Side-chain swaps in a nanobody against a Bacteroidota divergent AAA domain-containing protein

Target sequence, possibly one domain of the protein: MEDVVAKTIAGFMNTRGGNLFIGIDDEGKPLGLVENYRCLKKPGRDGFEQYIMQLISTKLGTNYCSLVDVSFYQIEGLDVCHLEIKHAHSPVYLHQDDRSHFYIRTGNGTRELDIPEALNYIEENLNGR

Starting nanobody (VHH): QVQLQESGGGLVQAGGSLRLSCAASGSGFKVGHGGWYRQAPGKEREFVAAIFAGNGKLYADSVKGRFTISRDNAKNTVYLQMNSLKPEDTAVYYCAVSLDPFYDFEYWGQGTQVTVSS

A model of the two together, with the target as the first chain:
Amino acid sequence: MEDVVAKTIAGFMNTRGGNLFIGIDDEGKPLGLVENYRCLKKPGRDGFEQYIMQLISTKLGTNYCSLVDVSFYQIEGLDVCHLEIKHAHSPVYLHQDDRSHFYIRTGNGTRELDIPEALNYIEENLNGR
Amino acid sequence: QVQLQESGGGLVQAGGSLRLSCAASGSGFKVGHGGWYRQAPGKEREFVAAIFAGNGKLYADSVKGRFTISRDNAKNTVYLQMNSLKPEDTAVYYCAVSLDPFYDFEYWGQGTQVTVSS
Repeated sequence: MEDVVAKTIAGFMNTRGGNLFIGIDDEGKPLGLVENYRCLKKPGRDGFEQYIMQLISTKLGTNYCSLVDVSFYQIEGLDVCHLEIKHAHSPVYLHQDDRSHFYIRTGNGTRELDIPEALNYIEENLNGR
Repeated sequence: QVQLQESGGGLVQAGGSLRLSCAASGSGFKVGHGGWYRQAPGKEREFVAAIFAGNGKLYADSVKGRFTISRDNAKNTVYLQMNSLKPEDTAVYYCAVSLDPFYDFEYWGQGTQVTVSS
């Protein structure tokens, strides 16, 4: 679960930004965040927000935390977390297992680019000069 | 491809009502879920409301109880009913939609101005 959230955030930052709702299933039905909260050292919304920010700091870099706004809402008494993600003006890499990975959003999915693909994409889209 | 047409904005006095419409068109496109965002002059765009395929609805705290989001699947249209309008609601309102009910809003409208005079 952590890997999917981190990849998705990085992909949005490398493309045009976007919005992610956590606590909703693939069919748009509310799941809530109760199970997510139980895994946290500090349960609840504040702990979940701290978890998201820690994930960004650790996997992407501390300077990207400001590109993500975290809000909480309820559907049918179940918490839903809304991440509003701004695009970055430079490439955002996901760091995992002593390797860096580059993700983009394509349609409704997140795709990893290999090195030649990533270099071409960065040159065409993220290098503002 | 996919095009969104917002309508229903305009000038209204405080306490009044407006209904925004967002009609989605395109080859085979069906709204999975829809949302409304707004941006006041000099401010960042903020979330207003969302409606999911399962008819779950989310509202920003600032509009809860006054605004109602809805959808008409036959018309491929998302609505925002705005009641008890306040000057603080003055903004450009943007419709956002997605093909799938659980992914980011991929398509955005051009925006419609709502101005609430005191």

The site centred on the target's strands, including Gly18 to Phe21, Tyr73 to Ile75, Val80, His82, Glu84 and Arg105. Around them lay Phe12, in a helix, and loop residues including Ile24 to Gly28, Lys86 and Asn108. Numbering runs sequentially along each chain rather than following an antibody scheme. Every structure and every effect on binding described here was computed, not measured. A script chose the swaps and applied them to the current lead, initially the starting nanobody, which had no reliable placement on the target.

Trial 1. The variant with glycine 54 to isoleucine, in CDR2, was predicted to perform worse against the target than the current lead. Neither design settled into a dependable pose, so contacts could not explain the difference. The swap was dropped.

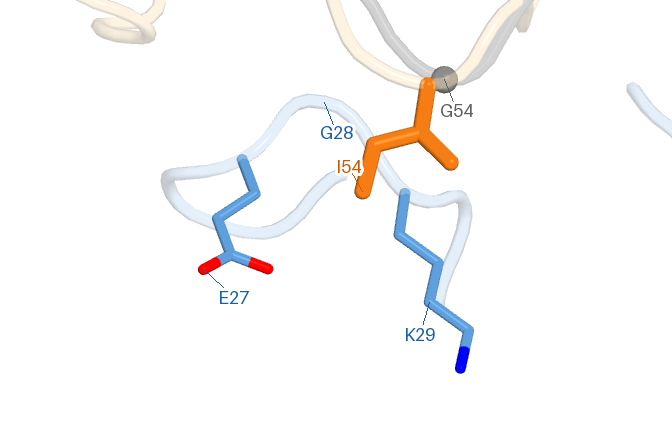
Glycine 54 to isoleucine near target Glu27, Gly28 and Lys29, with the old side chain gray, the new one orange and target residues blue. Each close-up shows one of several predicted models, with close polar atoms joined by dashes; the text goes by what most predictions agree on, which may be fewer bonds.

Trial 2. With tyrosine 59 to phenylalanine in CDR2, plus tyrosine 103 to phenylalanine and phenylalanine 105 to leucine in CDR3, predicted recognition of the target was better. A well-defined complex appeared. Binder Phe103 lay against target Ile24, Asp25 and Gly28, while binder Leu105 rested on target Phe21 and made a backbone-to-backbone hydrogen bond with target Asn19. Binder Phe59 only grazed target Tyr73. Removing two hydroxyls may have made the aromatic rings easier to bury, but no swap could be credited alone. All three entered the current lead.

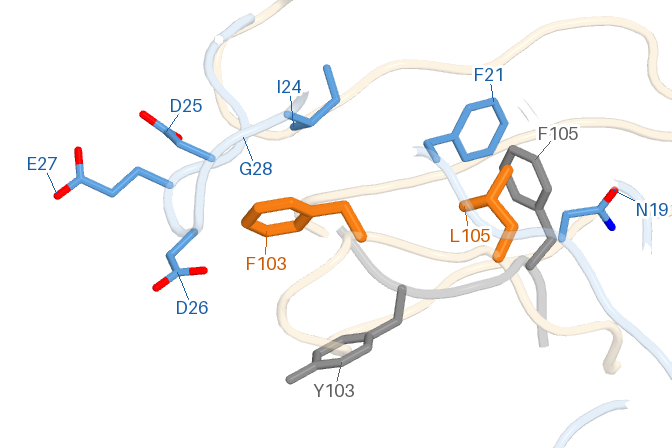
Tyrosine 103 to phenylalanine and phenylalanine 105 to leucine, with target Asn19, Phe21 and Ile24 to Gly28.

Trial 3. For glycine 54 to threonine with phenylalanine 59 to proline, both in CDR2, predicted affinity fell far below that of the current lead. Binder Gly54 had formed a backbone hydrogen bond with target Gly28, and binder Phe59 had brushed target Tyr73; the variant could not be placed reliably. Like isoleucine earlier, threonine branches close to the backbone and may have disfavored a turn that glycine allowed. Proline could equally have distorted the backbone at 59. Neither was kept.

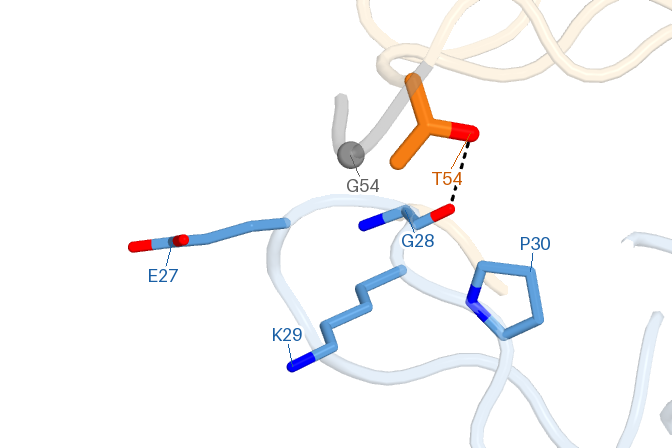
Glycine 54 to threonine, with target Glu27, Gly28, Lys29 and Pro30.

Trial 4. The leucine 105 to phenylalanine variant, in CDR3, performed worse than the current lead in the prediction. The ring lay against target Asn19 and Phe21, but the backbone hydrogen bond that leucine had made with Asn19 disappeared. In this version of the loop, the larger side chain may have pushed the backbone out of alignment. Leucine stayed.

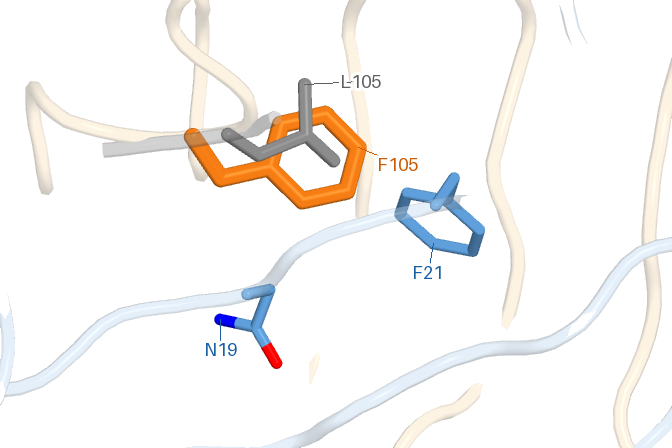
Leucine 105 to phenylalanine, with target Asn19 and Phe21.

Trial 5. With alanine 53 to histidine in CDR2 and glutamate 106 to leucine in CDR3, modelled recognition was far poorer, and no dependable pose remained. Binder Ala53 had sat at the edge of target Glu27 and Gly28. Binder Glu106 had touched target Phe12 and formed a salt bridge with target Arg105, which leucine could not do. Lost charge pairing or crowding by histidine could have been responsible. Both swaps were discarded.

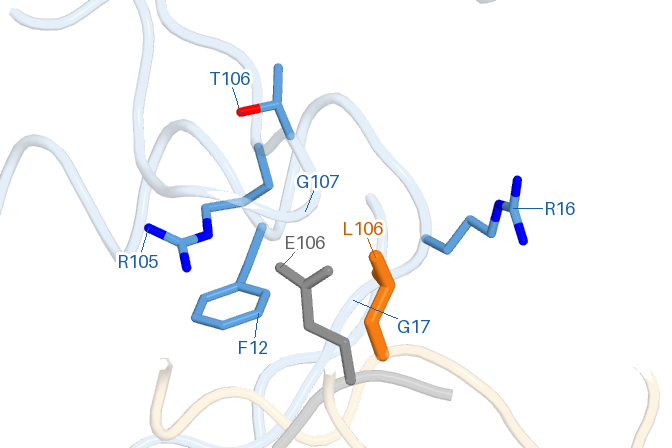
Glutamate 106 to leucine, with target Phe12, Arg16, Gly17 and Arg105 to Gly107.

Trial 6. For phenylalanine 52 to leucine, in CDR2, predicted affinity diminished relative to the current lead. The binder's ring had spanned target Phe21, Ile24, Gly28 and Ile75, a largely nonpolar patch, and with leucine the placement became uncertain. Since leucine is also hydrophobic, the patch probably needed the breadth of a flat ring. Phenylalanine stayed.

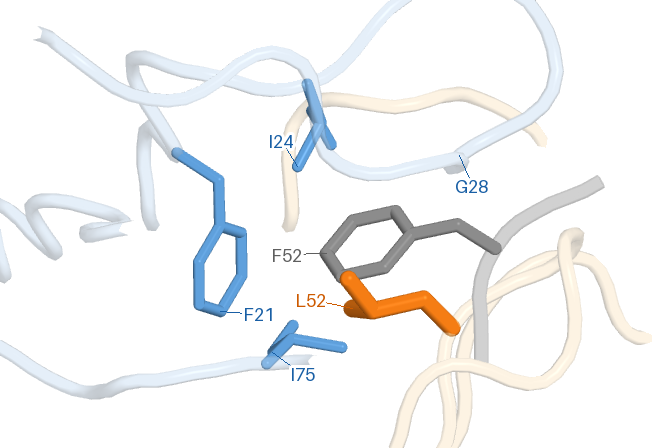
Phenylalanine 52 to leucine, with target Phe21, Ile24, Gly28 and Ile75.

Trial 7. The variant with lysine 57 to methionine in CDR2 and phenylalanine 103 to lysine in CDR3 was computed to perform worse than the current lead. Binder residue 57 skimmed target Ile75 either way. Binder Lys103 gave up the ring's contacts with target Ile24, Asp25 and Gly28 and only just reached target Asp26, while binder Phe102 gained contact with target Asn108. A positive charge might seem suited to this acidic loop, but no salt bridge formed. Lost packing was a plausible cause, though methionine may have contributed. Neither was kept.

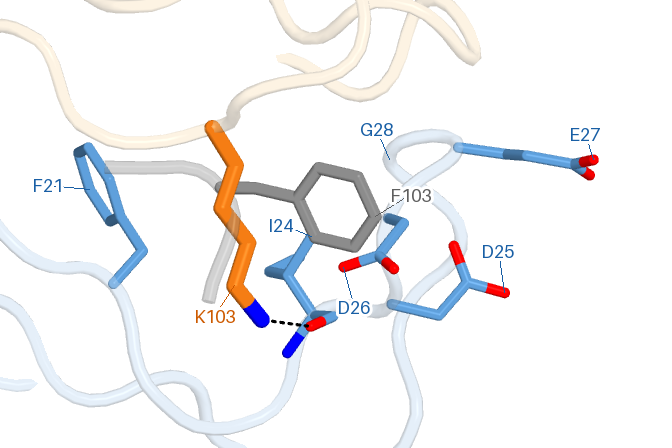
Phenylalanine 103 to lysine, with target Phe21 and Ile24 to Gly28.

Trial 8. With phenylalanine 52 to leucine in CDR2 and tyrosine 107 to leucine in CDR3, predicted recognition was poorer. The ring covering target Phe21, Ile24, Gly28 and Ile75 was again removed, and the pose again became unreliable. Binder Tyr107 had made no consistent target contact, and the swap at 52 had given a similar result alone. Both were dropped.

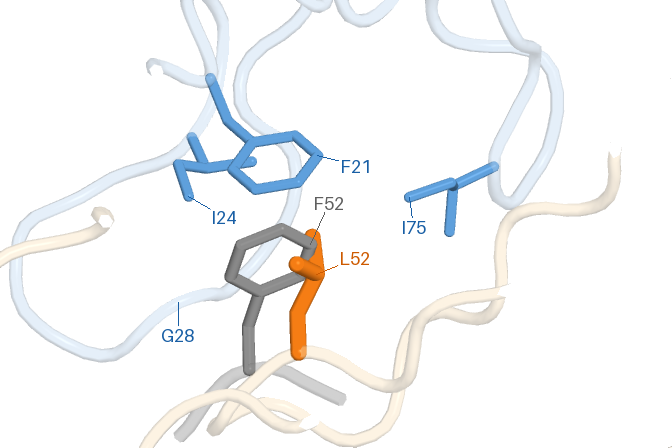
Phenylalanine 52 to leucine, with target Phe21, Ile24, Gly28 and Ile75.

Trial 9. For phenylalanine 102 to arginine, in CDR3, predicted affinity was about the same as the current lead's. Binder residue 102 moved from target Leu20 to lie against target Asp26. Binder Pro101 picked up target Glu27 and binder Phe103 picked up target Asn108 and Gly109, while binder Asp104 left target Phe12. The loop apparently traded one set of contacts for a comparable one. The swap was not adopted.

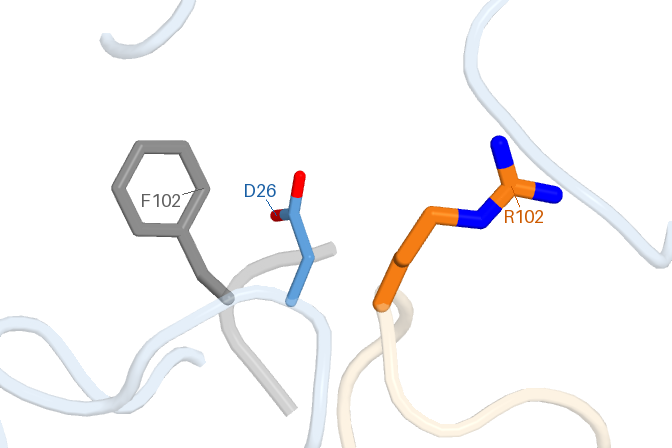
Phenylalanine 102 to arginine beside target Asp26, with the old binder laid onto the new pose.

Trial 10. The leucine 58 to glutamate variant, in CDR2, was predicted to perform far worse than the current lead. The binder's leucine had nestled against target Phe21, Tyr73 and Ile75, and the variant had no trustworthy pose. A carboxylate there would have to shed water with no charged partner among those residues, which probably explained the loss. Leucine stayed.

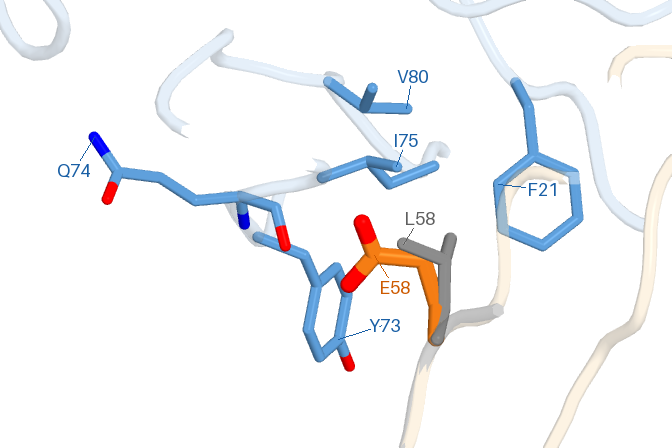
Leucine 58 to glutamate, with the variant laid onto the earlier design's pose beside target Phe21, Tyr73, Gln74, Ile75 and Val80.

Trial 11. With proline 101 to asparagine, in CDR3, computed recognition was better. The binder's proline had lightly touched target Asp25 and Asp26, and asparagine made no lasting contact, so direct interactions did not explain the gain. Releasing proline's backbone constraint may have let the loop settle differently. Asn101 joined the current lead.

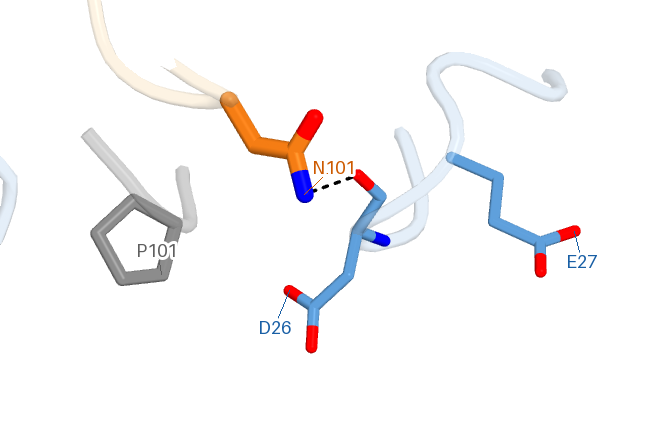
Proline 101 to asparagine near target Asp26 and Glu27, with the old binder laid onto the new pose.

Trial 12. For alanine 53 to arginine in CDR2 with leucine 105 to phenylalanine in CDR3, expected affinity dropped far below the current lead's. Binder Arg53 lay against target Glu27, which alanine had only grazed. Binder Leu105 had by now come to rest on target Gly17 and Gly18; phenylalanine went to target Phe21 instead, and binder Glu106 lost a salt bridge with target Arg16. That shift in CDR3 may have cost more than the new contacts returned. Neither swap was kept.

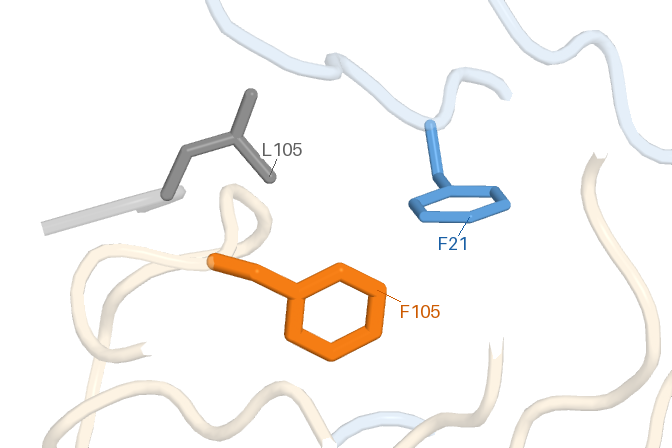
Leucine 105 to phenylalanine beside target Phe21, with the old binder laid onto the new pose.

Trial 13. The variant with only leucine 105 to phenylalanine performed far worse than the current lead in the prediction. Leucine's fit against target Gly17 and Gly18 gave way to an uncertain pose, suggesting that this loop arrangement accommodated the ring badly. The swap could thus have accounted for the previous loss without arginine. Leucine stayed.

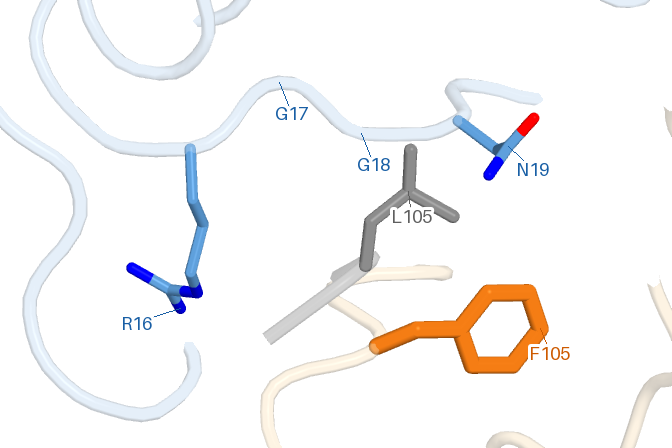
Leucine 105 to phenylalanine, with target Arg16, Gly17, Gly18 and Asn19.

Trial 14. With phenylalanine 102 to proline and leucine 105 to phenylalanine, both in CDR3, predicted recognition was far better. Binder residue 102 left target Leu20 and, as proline, tucked against target Ile24, Asp26 and Gly28. Binder residue 105 moved from target Gly17 and Gly18 onto Phe21 and made a backbone hydrogen bond to target Asn19. Binder Arg45 gained a salt bridge with target Glu84, and binder Leu58 extended to target Gln74 and Val80. Binder Tyr37 lost a hydrogen bond to target Asn19, and binder Glu106 its salt bridge with target Arg16.

Because Phe105 alone had been unfavorable, Pro102 probably shaped the loop so that the ring could fit. Proline was never tried alone here, so the gain belonged to the pair. Both entered the current lead.

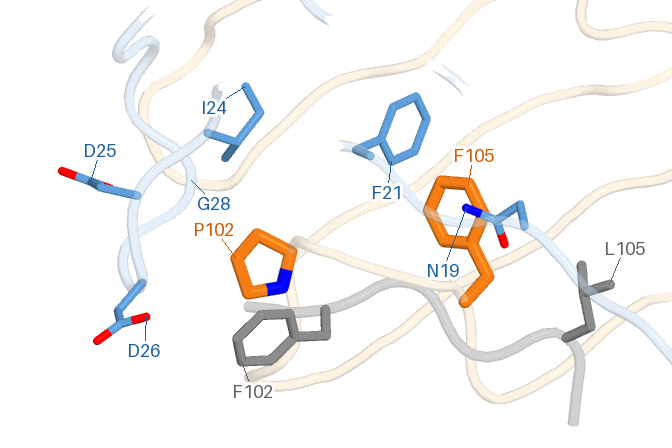
Phenylalanine 102 to proline and leucine 105 to phenylalanine, with target Asn19, Phe21, Ile24 to Asp26 and Gly28, and the old binder laid onto the new pose.

Trial 15. For lysine 57 to threonine, in CDR2, predicted affinity diminished sharply from the current lead. Both residues made only glancing contact with target Gln74 and Ile75, which did little to explain so large a loss. However, neighboring binder Leu58 lost target Tyr73, so the swap may have acted by unsettling that residue. Lysine stayed.

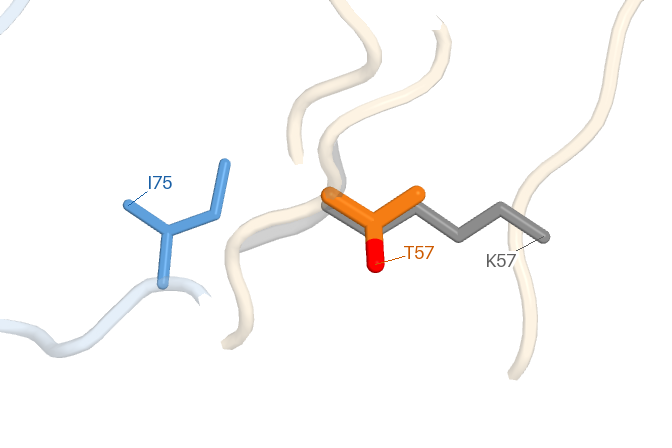
Lysine 57 to threonine, with target Ile75.

Trial 16. The variant with alanine 53 to arginine, lysine 57 to threonine and phenylalanine 59 to tyrosine, all in CDR2, was predicted to perform far worse than the current lead. Binder Arg53 formed a salt bridge with target Glu27, while binder residues 57 and 59 remained peripheral. Elsewhere, binder Tyr37 stopped resting on target His82, binder Leu58 left target Gln74, and binder Arg45 lost its salt bridge with target Glu84. Thr57 had been costly alone, and the new charge pair did not rescue it. All three were discarded.

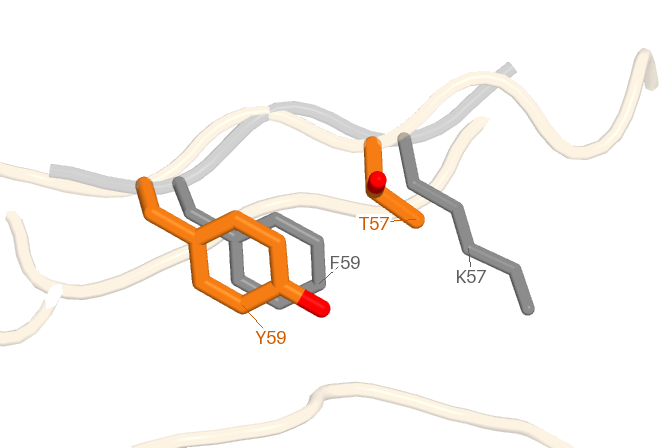
Lysine 57 to threonine and phenylalanine 59 to tyrosine, with no target residue close enough to be drawn.

Trial 17. With leucine 58 to alanine in CDR2, plus proline 102 to leucine and glutamate 106 to aspartate in CDR3, modelled recognition was far poorer, and the pose became unreliable. Alanine was probably too short to replace leucine's reach across target Phe21, Tyr73, Gln74, Ile75 and Val80. The proline seated on target Ile24, Asp26 and Gly28 went too. Binder Glu106 had only brushed target Asn108, making it the least likely cause, though the effects were not separable. None was kept.

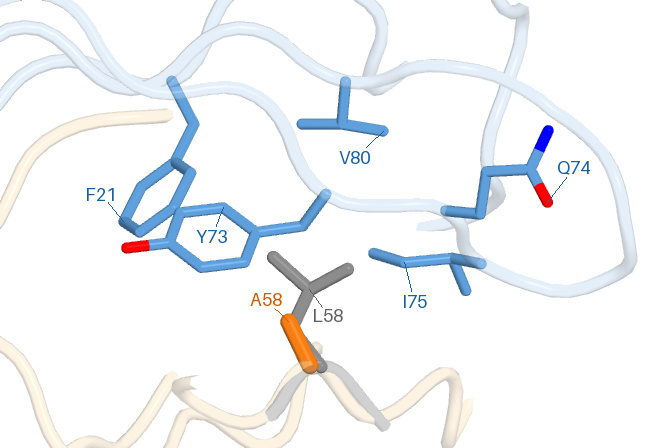
Leucine 58 to alanine, with target Phe21, Tyr73, Gln74, Ile75 and Val80.

The best design overall came from trial 14, with a confidently modelled interface and predicted binding far better than the start's. It carried tyrosine 59 to phenylalanine, proline 101 to asparagine, phenylalanine 102 to proline and tyrosine 103 to phenylalanine, while position 105 had returned to its original phenylalanine.

Final sequence: QVQLQESGGGLVQAGGSLRLSCAASGSGFKVGHGGWYRQAPGKEREFVAAIFAGNGKLFADSVKGRFTISRDNAKNTVYLQMNSLKPEDTAVYYCAVSLDNPFDFEYWGQGTQVTVSS

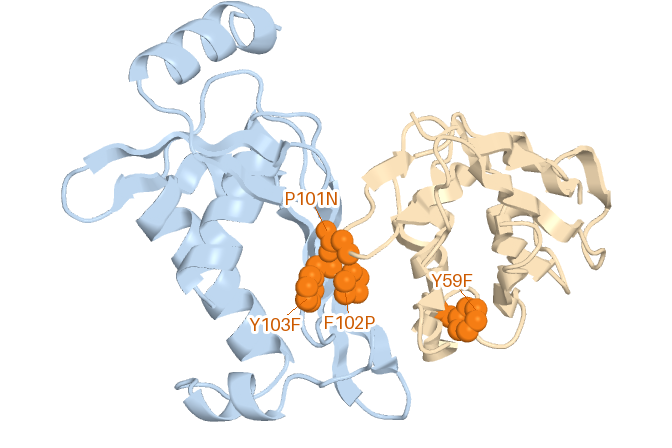
The whole final complex, with the target pale blue, the binder pale orange and side chains that differ from the start as orange spheres.

The predictions favored broad hydrophobic cover of the target's Phe21, Ile24, Tyr73 and Ile75, with a ring at binder 52 and leucine at binder 58, joined by framework Phe47. In CDR3 they favored Asn101, Pro102 and Phe103 along the target's Ile24 to Gly28 loop, with Phe105 on target Phe21 provided Pro102 accompanied it. The backbones of binder 103 and 105 hydrogen-bonded to target Phe21 and Asn19, respectively. Polar pairs completed the interface, though none was tested by a direct swap: binder Tyr37 with target His82, binder Glu44 with target Lys86, binder Arg45 with target Glu84, and binder Asp104 with target Arg105.

The predictions disfavored a charge at binder 58, leucine at 52, and branched residues in place of Gly54 or Lys57. Variants carrying larger residues at 53 or lysine at 103 also fared worse, although always in combination. Overall, the models favored preserving the hydrophobic packing and the CDR3 shape that supported it over reaching for the target's acidic loop with added positive charge.